The binding site on 50S ribosomal protein L13 from the DPANN group of archaea posed a problem of mixed chemistry. Its largely helical surface set arginines and lysines among aliphatic and aromatic side chains, so an antibody Fv had to accommodate positive charge and cover nonpolar surface within the same footprint. All structures and effects on binding described here were predicted by computation, and none was measured.

Target sequence: MIMVIAINGEGLVLGRLASFTAKKISQENVEIIIYNAKKIVVSGQKKDILRRYQQRRKKGDPIRGPFFPRTSVGIVRRAVRGMLGHTSPKGKARFKLLKVYEREDYGDAKDIIKVEVKTAKALEKSKYMTIGKLSQELGY

Starting Fv: VH: QVQLVQSGAEVKKPGSSVKVSCKASGGSFSDFNIGWVRQAPGQGLEWMGVILPFIDSADYPQRFQGRVTITADESTATAYMELRSLRSDDTAVYYCARFNWFLGMDLYLDYWGQGTLVTVSS VL: DIQMTQSPSSLSASVGDRVTITCRASDMIEGYLNWYQHKPGEAPKLLIYSASILETGVPSRFSGSGSGTDFTLTINNLQPEDFATYYCQQQDGFTGSFGGGTKVEIK

Structure prediction before any mutation:
């Protein structure tokens, strides 16, 4: 049985969360659920974040990619994928261990271990935008 | 505006170890991530590893497993690379560089330190 | 580990020339393909990241293209300051790897 870990994404910096998640999956072969995806944050100035994301969406091959999602769930999943070495069969299997939800909980499952990732918490005075706001600005 | 300043050149004997520091200043980092790259004389660039300060471990290429330790102190904005059991073919210029990551879209080294020459000779 | 094969290993060119350097990955990569310029006595300099995006301050005569396993750096209208060694680099999770380099020399 694969251990399942649930992480509340609210207020966590995406880069730190994604690195933690990718390492945990790679080292321990655990399933990770990230919930509150809209409330995860990206550090930096809002206009720079949006400009960089939109630019990258325009640069891809419309048929072969790379494709960058507009949904909150998709943005978070894609961020973790980049750290898993997804192109290999091993990386693909690891990516299947990640589940991301917008909802405010992980459901009623009884065998889930909750973990708080304190090192990923956003600094109070840092400039940031939420993943939900980023998704909204992308037209979703 | 971001600057990475490395410790000075070192001359070492075979079998000893070296620890190179890399201090970041200027600008702001969303995360303090530092990669390490070396270049031996007449050779190309060689990846040594990266540190992400909020997790326990760095990844290292197989050729450096067991000999290299990369660490960081986020409070002083300083990263360290220690290479042990030095051999003459470890003579190289060692660079640190900021490992940029943006939403999993872009992974690259954008700001580089000035380099630290490590000479291993008997 | 993904191996990066760069060609040519060196080339001679004149100011004003167009030069093309290729980089091939041993397996498909997700577009985390970067190009660096390195001159003796200096630190490497990022030119292009994610295959095709120019770093701030890099002249537009540099361009990058490619996807999957095959990538190209092109320098149009070669200038005296462009004589250097060029490296491709890919990132596979937390592990990167460099191509062997291409030395661009004055003819």
């Amino acid at each position: 049985m694969i251990m399942v870990i649930a992480i509340n994404g609210e207020g966590l910096v995406l880069g730190r969360l994604a690195s933690f998640t990718a390492k945990k999956i790679s080292q321990e072969n655990v399933e990770i659920i990230i919930y509150n995806a809209k409330k995860i944050v990206v550090s930096g100035q809002k206009k720079d974040i949006l400009r960089r994301y939109q630019q990258r969406r325009k640069k891809g091959d419309p048929i072969r990619g790379p494709f960058f999602p507009r949904t909150s769930v998709g943005i978070v999943r894609r961020a973790v994928r980049g750290m898993l070495g997804h192109t290999s069969p091993k990386g693909k299997a690891r990516f299947k261990l990640l589940k991301v939800y917008e909802r405010e909980d992980y459901g009623d499952a009884k065998d889930i271990i909750k973990v708080e990732v304190k090192t990923a918490k956003a600094l109070e005075k840092s400039k940031y935008m939420t993943i939900g706001k980023l998704s909204q600005e992308l037209g979703y | 505006q971001v600057q990475l300043v490395q410790s000075g050149a070192e001359v070492k004997k075979p079998g000893s170890s070296v620890k190179v520091s890399c201090k970041a200043s200027g600008g702001s980092f969303s995360d303090f991530n530092i990669g390490w790259v070396r270049q031996a004389p007449g050779q190309g660039l060689e990846w040594m590893g990266v540190i992400l300060p909020f997790i326990d471990s760095a990844d290292y290429p197989q050729r450096f497993q067991g000999r290299v330790t990369i660490t960081a102190d986020e409070s002083t904005a300083t990263a360290y690379m220690e290479l042990r059991s030095l051999r003459s073919d470890d003579t190289a210029v060692y660079y640190c560089a900021r490992f940029n990551w943006f939403l999993g879209m872009d992974l690259y080294l954008d700001y580089w330190g000035q380099g630290t020459l490590v000479t291993v000779s008997s | 580990d993904i191996q990066m094969t760069q060609s040519p290993s060196s080339l001679s060119a004149s100011v004003g020339d167009r030069v093309t350097i290729t980089c091939r990955a041993s397996d498909m990569i997700e577009g985390y393909l970067n190009w660096y310029q390195h001159k003796p006595g200096e630190a490497p300099k990022l030119l292009i990241y994610s295959a095709s995006i120019l770093e701030t301050g890099v002249p537009s005569r540099f361009s990058g293209s490619g996807s999957g396993t095959d990538f190209t750096l092109t320098i149009n209208n070669l200038q005296p300051e462009d004589f250097a060694t060029y490296y491709c680099q890919q990132q596979d999770g937390f592990t990167g790897s460099f191509g062997g380099g291409t030395k661009v020399e004055i003819k």

Numbering is sequential along each chain. Antibody residues carry the prefix VH or VL, and residues without a prefix belong to the target. Each variant was built on and compared with the incumbent, the best design up to that point.

## Variant 1

VH F102Y scored below the incumbent. The CDR-H3 phenylalanine had rested against I49 and R52, whereas tyrosine kept only R52. VH S30 gained a hydrogen bond to R16, but the backbone hydrogen bonds from VH G104 to R78 and VH M105 to R56 were lost. The added hydroxyl may have been a poor match for the nonpolar surface at I49.

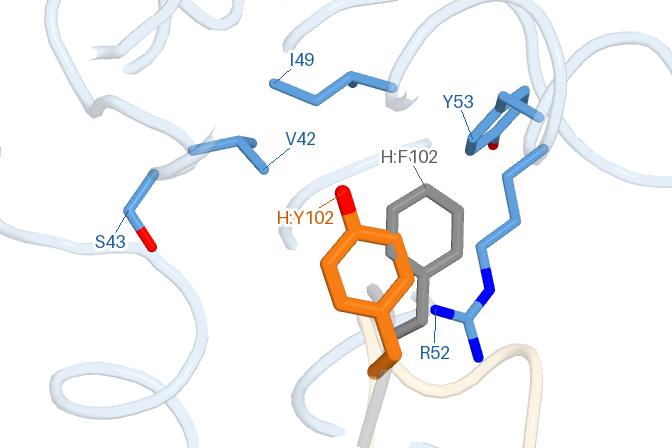
VH F102Y near I49, R52 and Y53, with the old side chain gray, the new one orange and target residues blue. The close-ups each come from a single predicted structure, whose polar contacts are dashed; the description keeps to bonds found in a majority of the models.

## Variant 2

VH L103N/VL G93L was predicted to be severely damaging. The CDR-H3 leucine had covered V42 and Y53; asparagine instead met L14 and hydrogen-bonded to the G15 backbone, while VH W101 lost L14, A18 and A79. VL L93 contacted M83, which the glycine had only grazed. A polar amide in a hydrophobic patch was a plausible cause, although the changes were not separated.

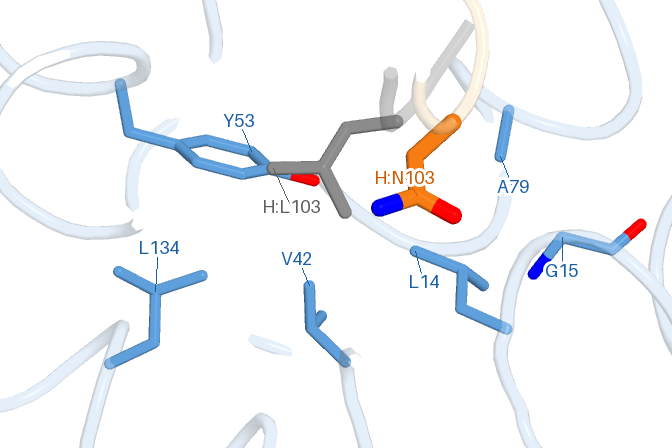
VH L103N among L14, G15, V42 and Y53.

## Variant 3

VH F54Y was predicted to be tolerated, scoring about level with the incumbent. Either CDR-H2 ring lay against R16 and S19, and side-chain contact with T119 gave way to a hydrogen bond from the residue's backbone. The site appeared to have room for a hydroxyl without rewarding it.

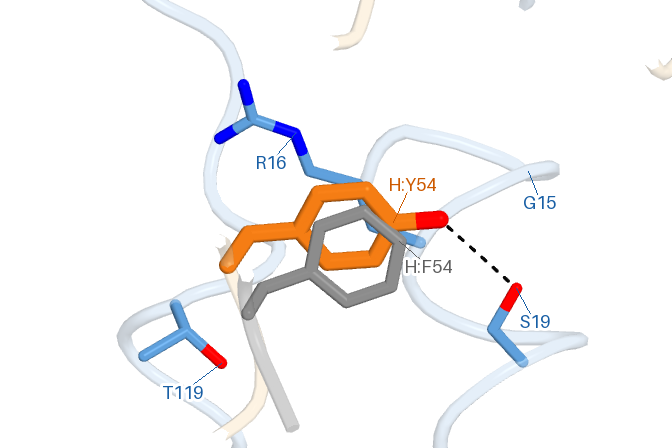
VH F54Y beside R16, S19 and T119.

## Variant 4

VH I55L/F102W scored above the incumbent and replaced it. In CDR-H2, leucine lay against S19 and F20, where isoleucine had contacted K23. Tryptophan retained I49 and R52 and also reached Y53. Both changes plausibly improved nonpolar coverage, the indole by offering a broader face than phenylalanine or tyrosine, but their individual contributions were unresolved.

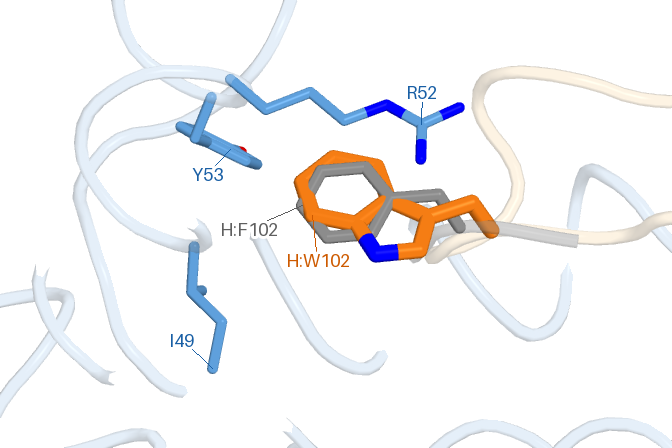
VH F102W alongside I49, R52 and Y53.

## Variant 5

VH L55N/VL Y32V was predicted to be damaging. Asparagine contacted K23 in place of S19 and F20. Valine, short and unable to hydrogen-bond through its side chain, made no persistent contact, whereas the CDR-L1 tyrosine had bonded to R78 and rested on G82. The salt bridge from VL E30 to R78 also disappeared. Either change could have accounted for the decline.

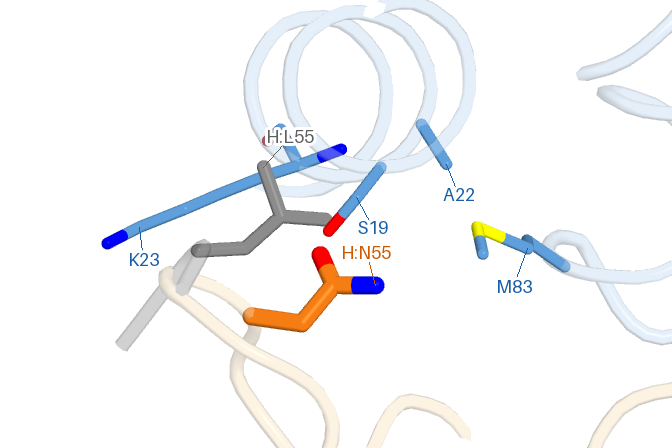
VH L55N near S19, A22, K23 and M83, with the old binder superimposed on the new pose.

## Variant 6

VL G31D was predicted to be advantageous and was carried forward. The CDR-L1 glycine had only brushed P66; aspartate settled against it and formed a salt bridge with R56. VH D106 also drew against R56, and the VL M28 backbone hydrogen-bonded to T87, although VL E30 lost its salt bridge to R78. Filling a vacant position with a side chain complementary to the nearby arginine probably explained the gain.

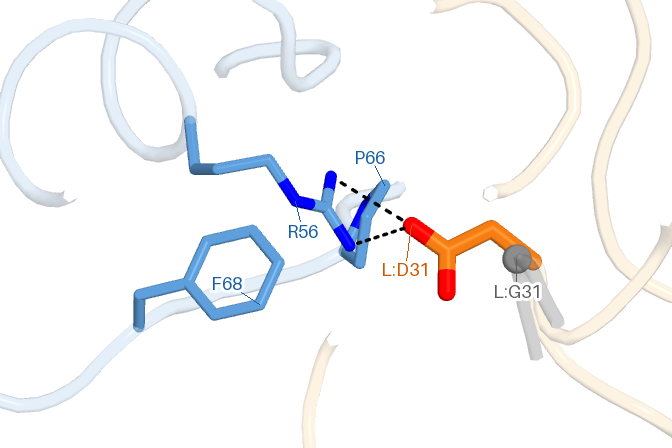
VL G31D with R56, P66 and F68.

## Variant 7

VH L52I/W101E scored above the incumbent and succeeded it. Isoleucine reached K23, whereas leucine had lacked a stable partner. Glutamate kept the tryptophan's contact with M83 but gave up G15 and S19, and VH L107 moved against M83. An acid might have suited the generally basic surface, but it formed no salt bridge, and the contacts did not establish which change helped.

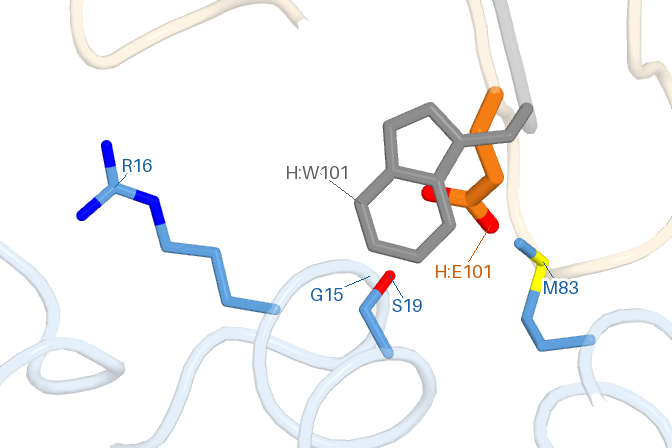
VH W101E near G15, R16, S19 and M83.

## Variant 8

With VH G104S/VL G93I, the design scored far below the incumbent. The complex could not be modelled reliably, so no new contacts could be assigned. VH G104 had hydrogen-bonded to R78 through its backbone, and VL G93 had skirted G82, M83 and G85. Side chains at either position might have crowded the target or disfavored a loop conformation accessible to glycine.

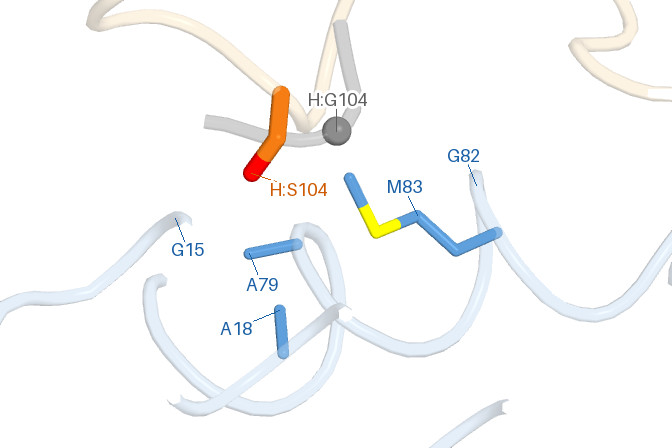
VH G104S with G15, A18, A79, G82 and M83.

## Variant 9

VH P53I/D106S scored below the incumbent. Neither residue at VH position 53 engaged the target consistently. Serine reduced the CDR-H3 aspartate's salt bridges with R52 and R56 to a hydrogen bond with R56. New contacts included a hydrogen bond from VL S50 to R56, but VH L107 left M83 and VL F94 left S19. Loss of charge pairing was the likelier explanation, though removing proline could also have altered CDR-H2.

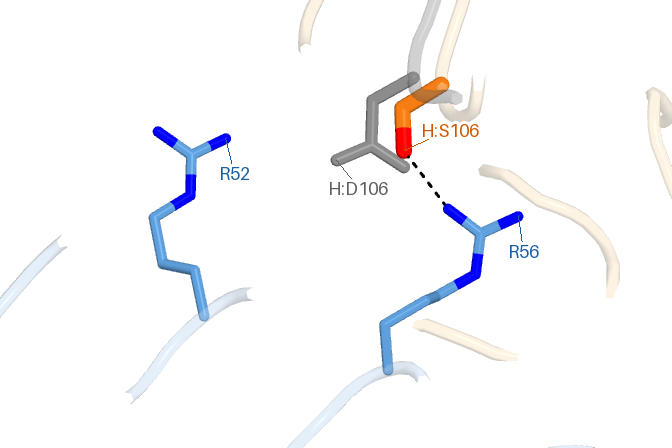
VH D106S beside R52 and R56.

## Variant 10

The combination VH D106K/VL D31N was predicted to be highly damaging, and no dependable binding geometry emerged. Both aspartates had paired with R56, and VH D106 also with R52. Reversing one charge while neutralizing the other presumably turned attraction to these arginines into repulsion.

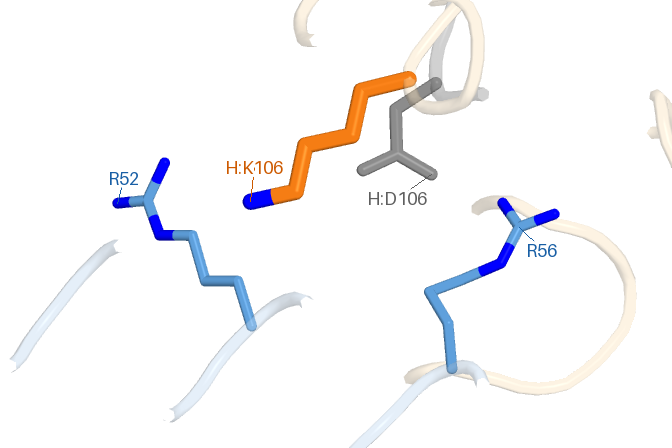
VH D106K with R52 and R56.

## Variant 11

The single change VH E101L scored below the incumbent. Leucine contacted M83 just as glutamate had. Nearby, VH W102 exchanged Y53 for V42 and a hydrogen bond to the S43 backbone, while VH I52 lost K23 and VH S30 lost its backbone bond to R16. Greater hydrophobicity was thus no advantage here; glutamate may have contributed through longer-range attraction or by helping to position the loop.

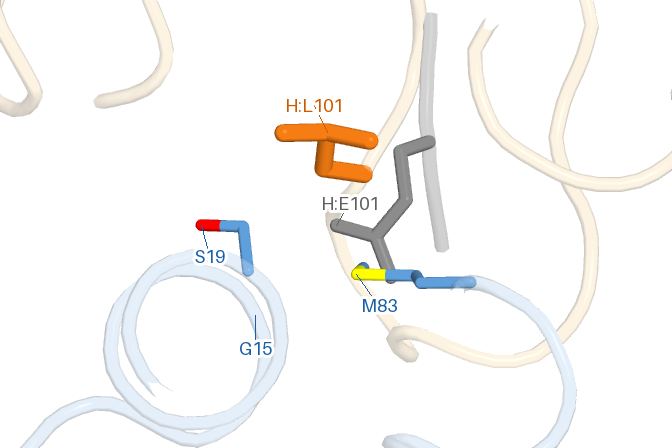
VH E101L near G15, S19 and M83.

## Variant 12

VH L103D/D106S scored far below the incumbent. The new aspartate hydrogen-bonded to Y53 and paired with R56, but abandoned the leucine's contacts with L14 and V42. Serine again offered only a hydrogen bond to R56. VL D31 switched from R56 to K59, and the backbone bonds of VH G104 and VH M105 were lost. The decline exceeded that of variant 9, which shared VH D106S, suggesting that relocating the acid to a hydrophobic position carried an additional cost.

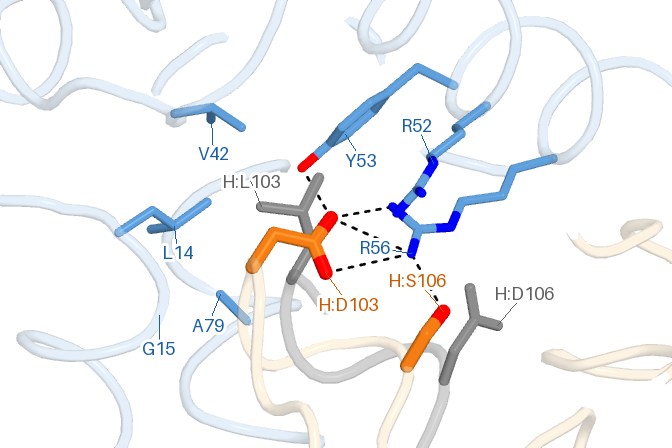
VH L103D/D106S amid L14, V42, R52, Y53 and R56.

## Variant 13

VH D106W/VL E30Q was predicted to be strongly damaging. Tryptophan lay against R56 and F68 in place of the salt bridges to R52 and R56, and glutamine contacted T87 instead of pairing with R81. The backbone bonds of VH G104 and VH M105 again disappeared. Added packing apparently could not offset the combined loss of acidic groups.

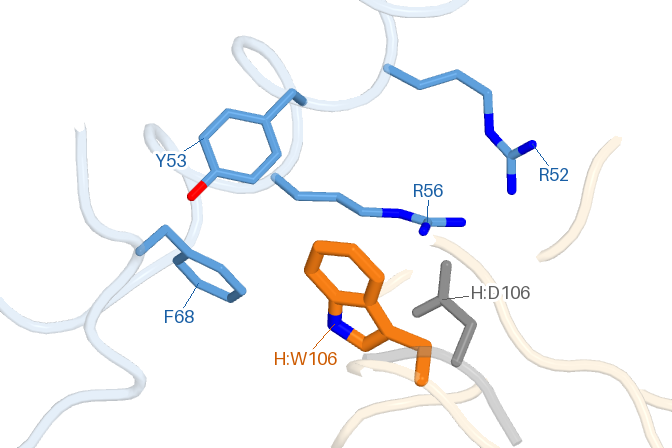
VH D106W among R52, Y53, R56 and F68.

## Variant 14

VL D31W was predicted to be tolerated, and the incumbent was retained. Tryptophan gave up the R56 salt bridge but kept P66 and added F68. VH L103 lost L14, and VH G104 and VH M105 lost their backbone bonds, which were therefore not indispensable. Aromatic packing seemed able to substitute for charge here, so the benefit of variant 6 may have come partly from occupying the space beside P66.

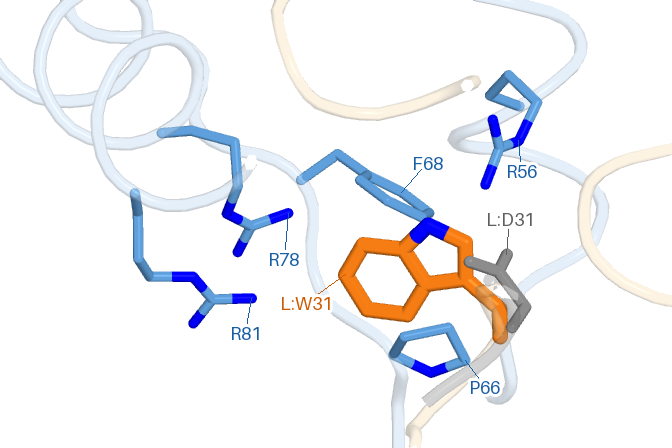
VL D31W near R56, P66 and F68.

## Variant 15

VH F54Y/VL I53V scored about the same as the incumbent and was not adopted. Tyrosine preserved the contacts with R16 and S19 and added a hydrogen bond to S19. The shorter valine in CDR-L2 largely withdrew from R56, while VL S50 gained a hydrogen bond to that arginine. Given the neutral result of variant 3, both changes probably had little effect.

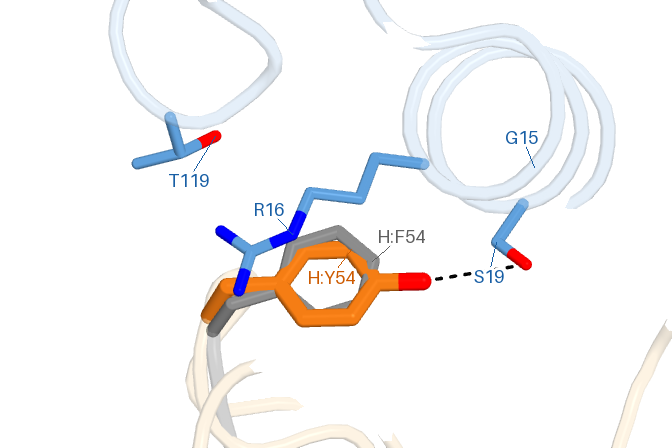
VH F54Y with G15, R16, S19 and T119.

## Final design and site preferences

The best design was variant 7, which carried VH L52I/I55L/W101E/F102W and VL G31D. It scored far above the starting Fv, and its interface was predicted with confidence.

Final Fv: VH: QVQLVQSGAEVKKPGSSVKVSCKASGGSFSDFNIGWVRQAPGQGLEWMGVIIPFLDSADYPQRFQGRVTITADESTATAYMELRSLRSDDTAVYYCARFNEWLGMDLYLDYWGQGTLVTVSS VL: DIQMTQSPSSLSASVGDRVTITCRASDMIEDYLNWYQHKPGEAPKLLIYSASILETGVPSRFSGSGSGTDFTLTINNLQPEDFATYYCQQQDGFTGSFGGGTKVEIK

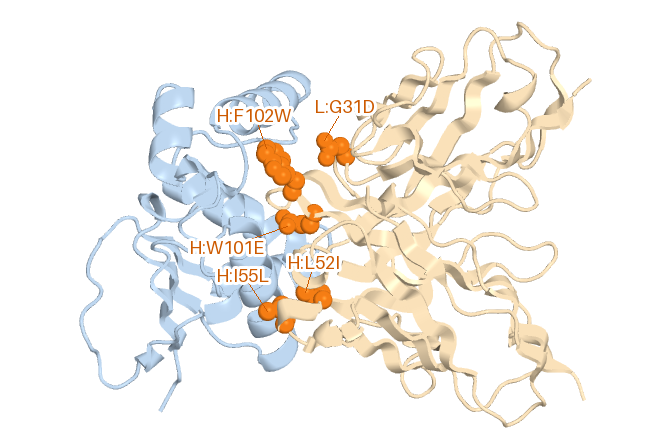
The final complex, with the target pale blue, the Fv pale orange and side chains that differ from the start shown as orange spheres.

The predictions favored a hydrophobic CDR-H3 tip flanked by acids. VH W102 covered I49, R52 and Y53, VH L103 lay against L14, V42 and Y53, and VH M105 met Y53, R56 and F68. VH D106 paired with R52 and R56, and every variant that replaced it scored lower, although each carried another change. At VH position 101, glutamate was preferred to leucine.

Around this center, the favored design placed aliphatic VH I52 and VH L55 along the helix bearing S19, F20 and K23, with either phenylalanine or tyrosine at VH position 54. VL Y32 hydrogen-bonded to R78, and VL position 31 accepted an acid facing R56 or an aromatic against P66 and F68. VL E30 paired with R81, while the untested VH D31 and VH D59 paired with R16 and K23.

The predictions argued against tyrosine at VH position 102. With the caution due to paired changes, they also disfavored polar residues at VH positions 55 and 103, a small side chain at VL position 32, enlargement of VH G104 or VL G93, and removal or reversal of the negative charge at VH position 106.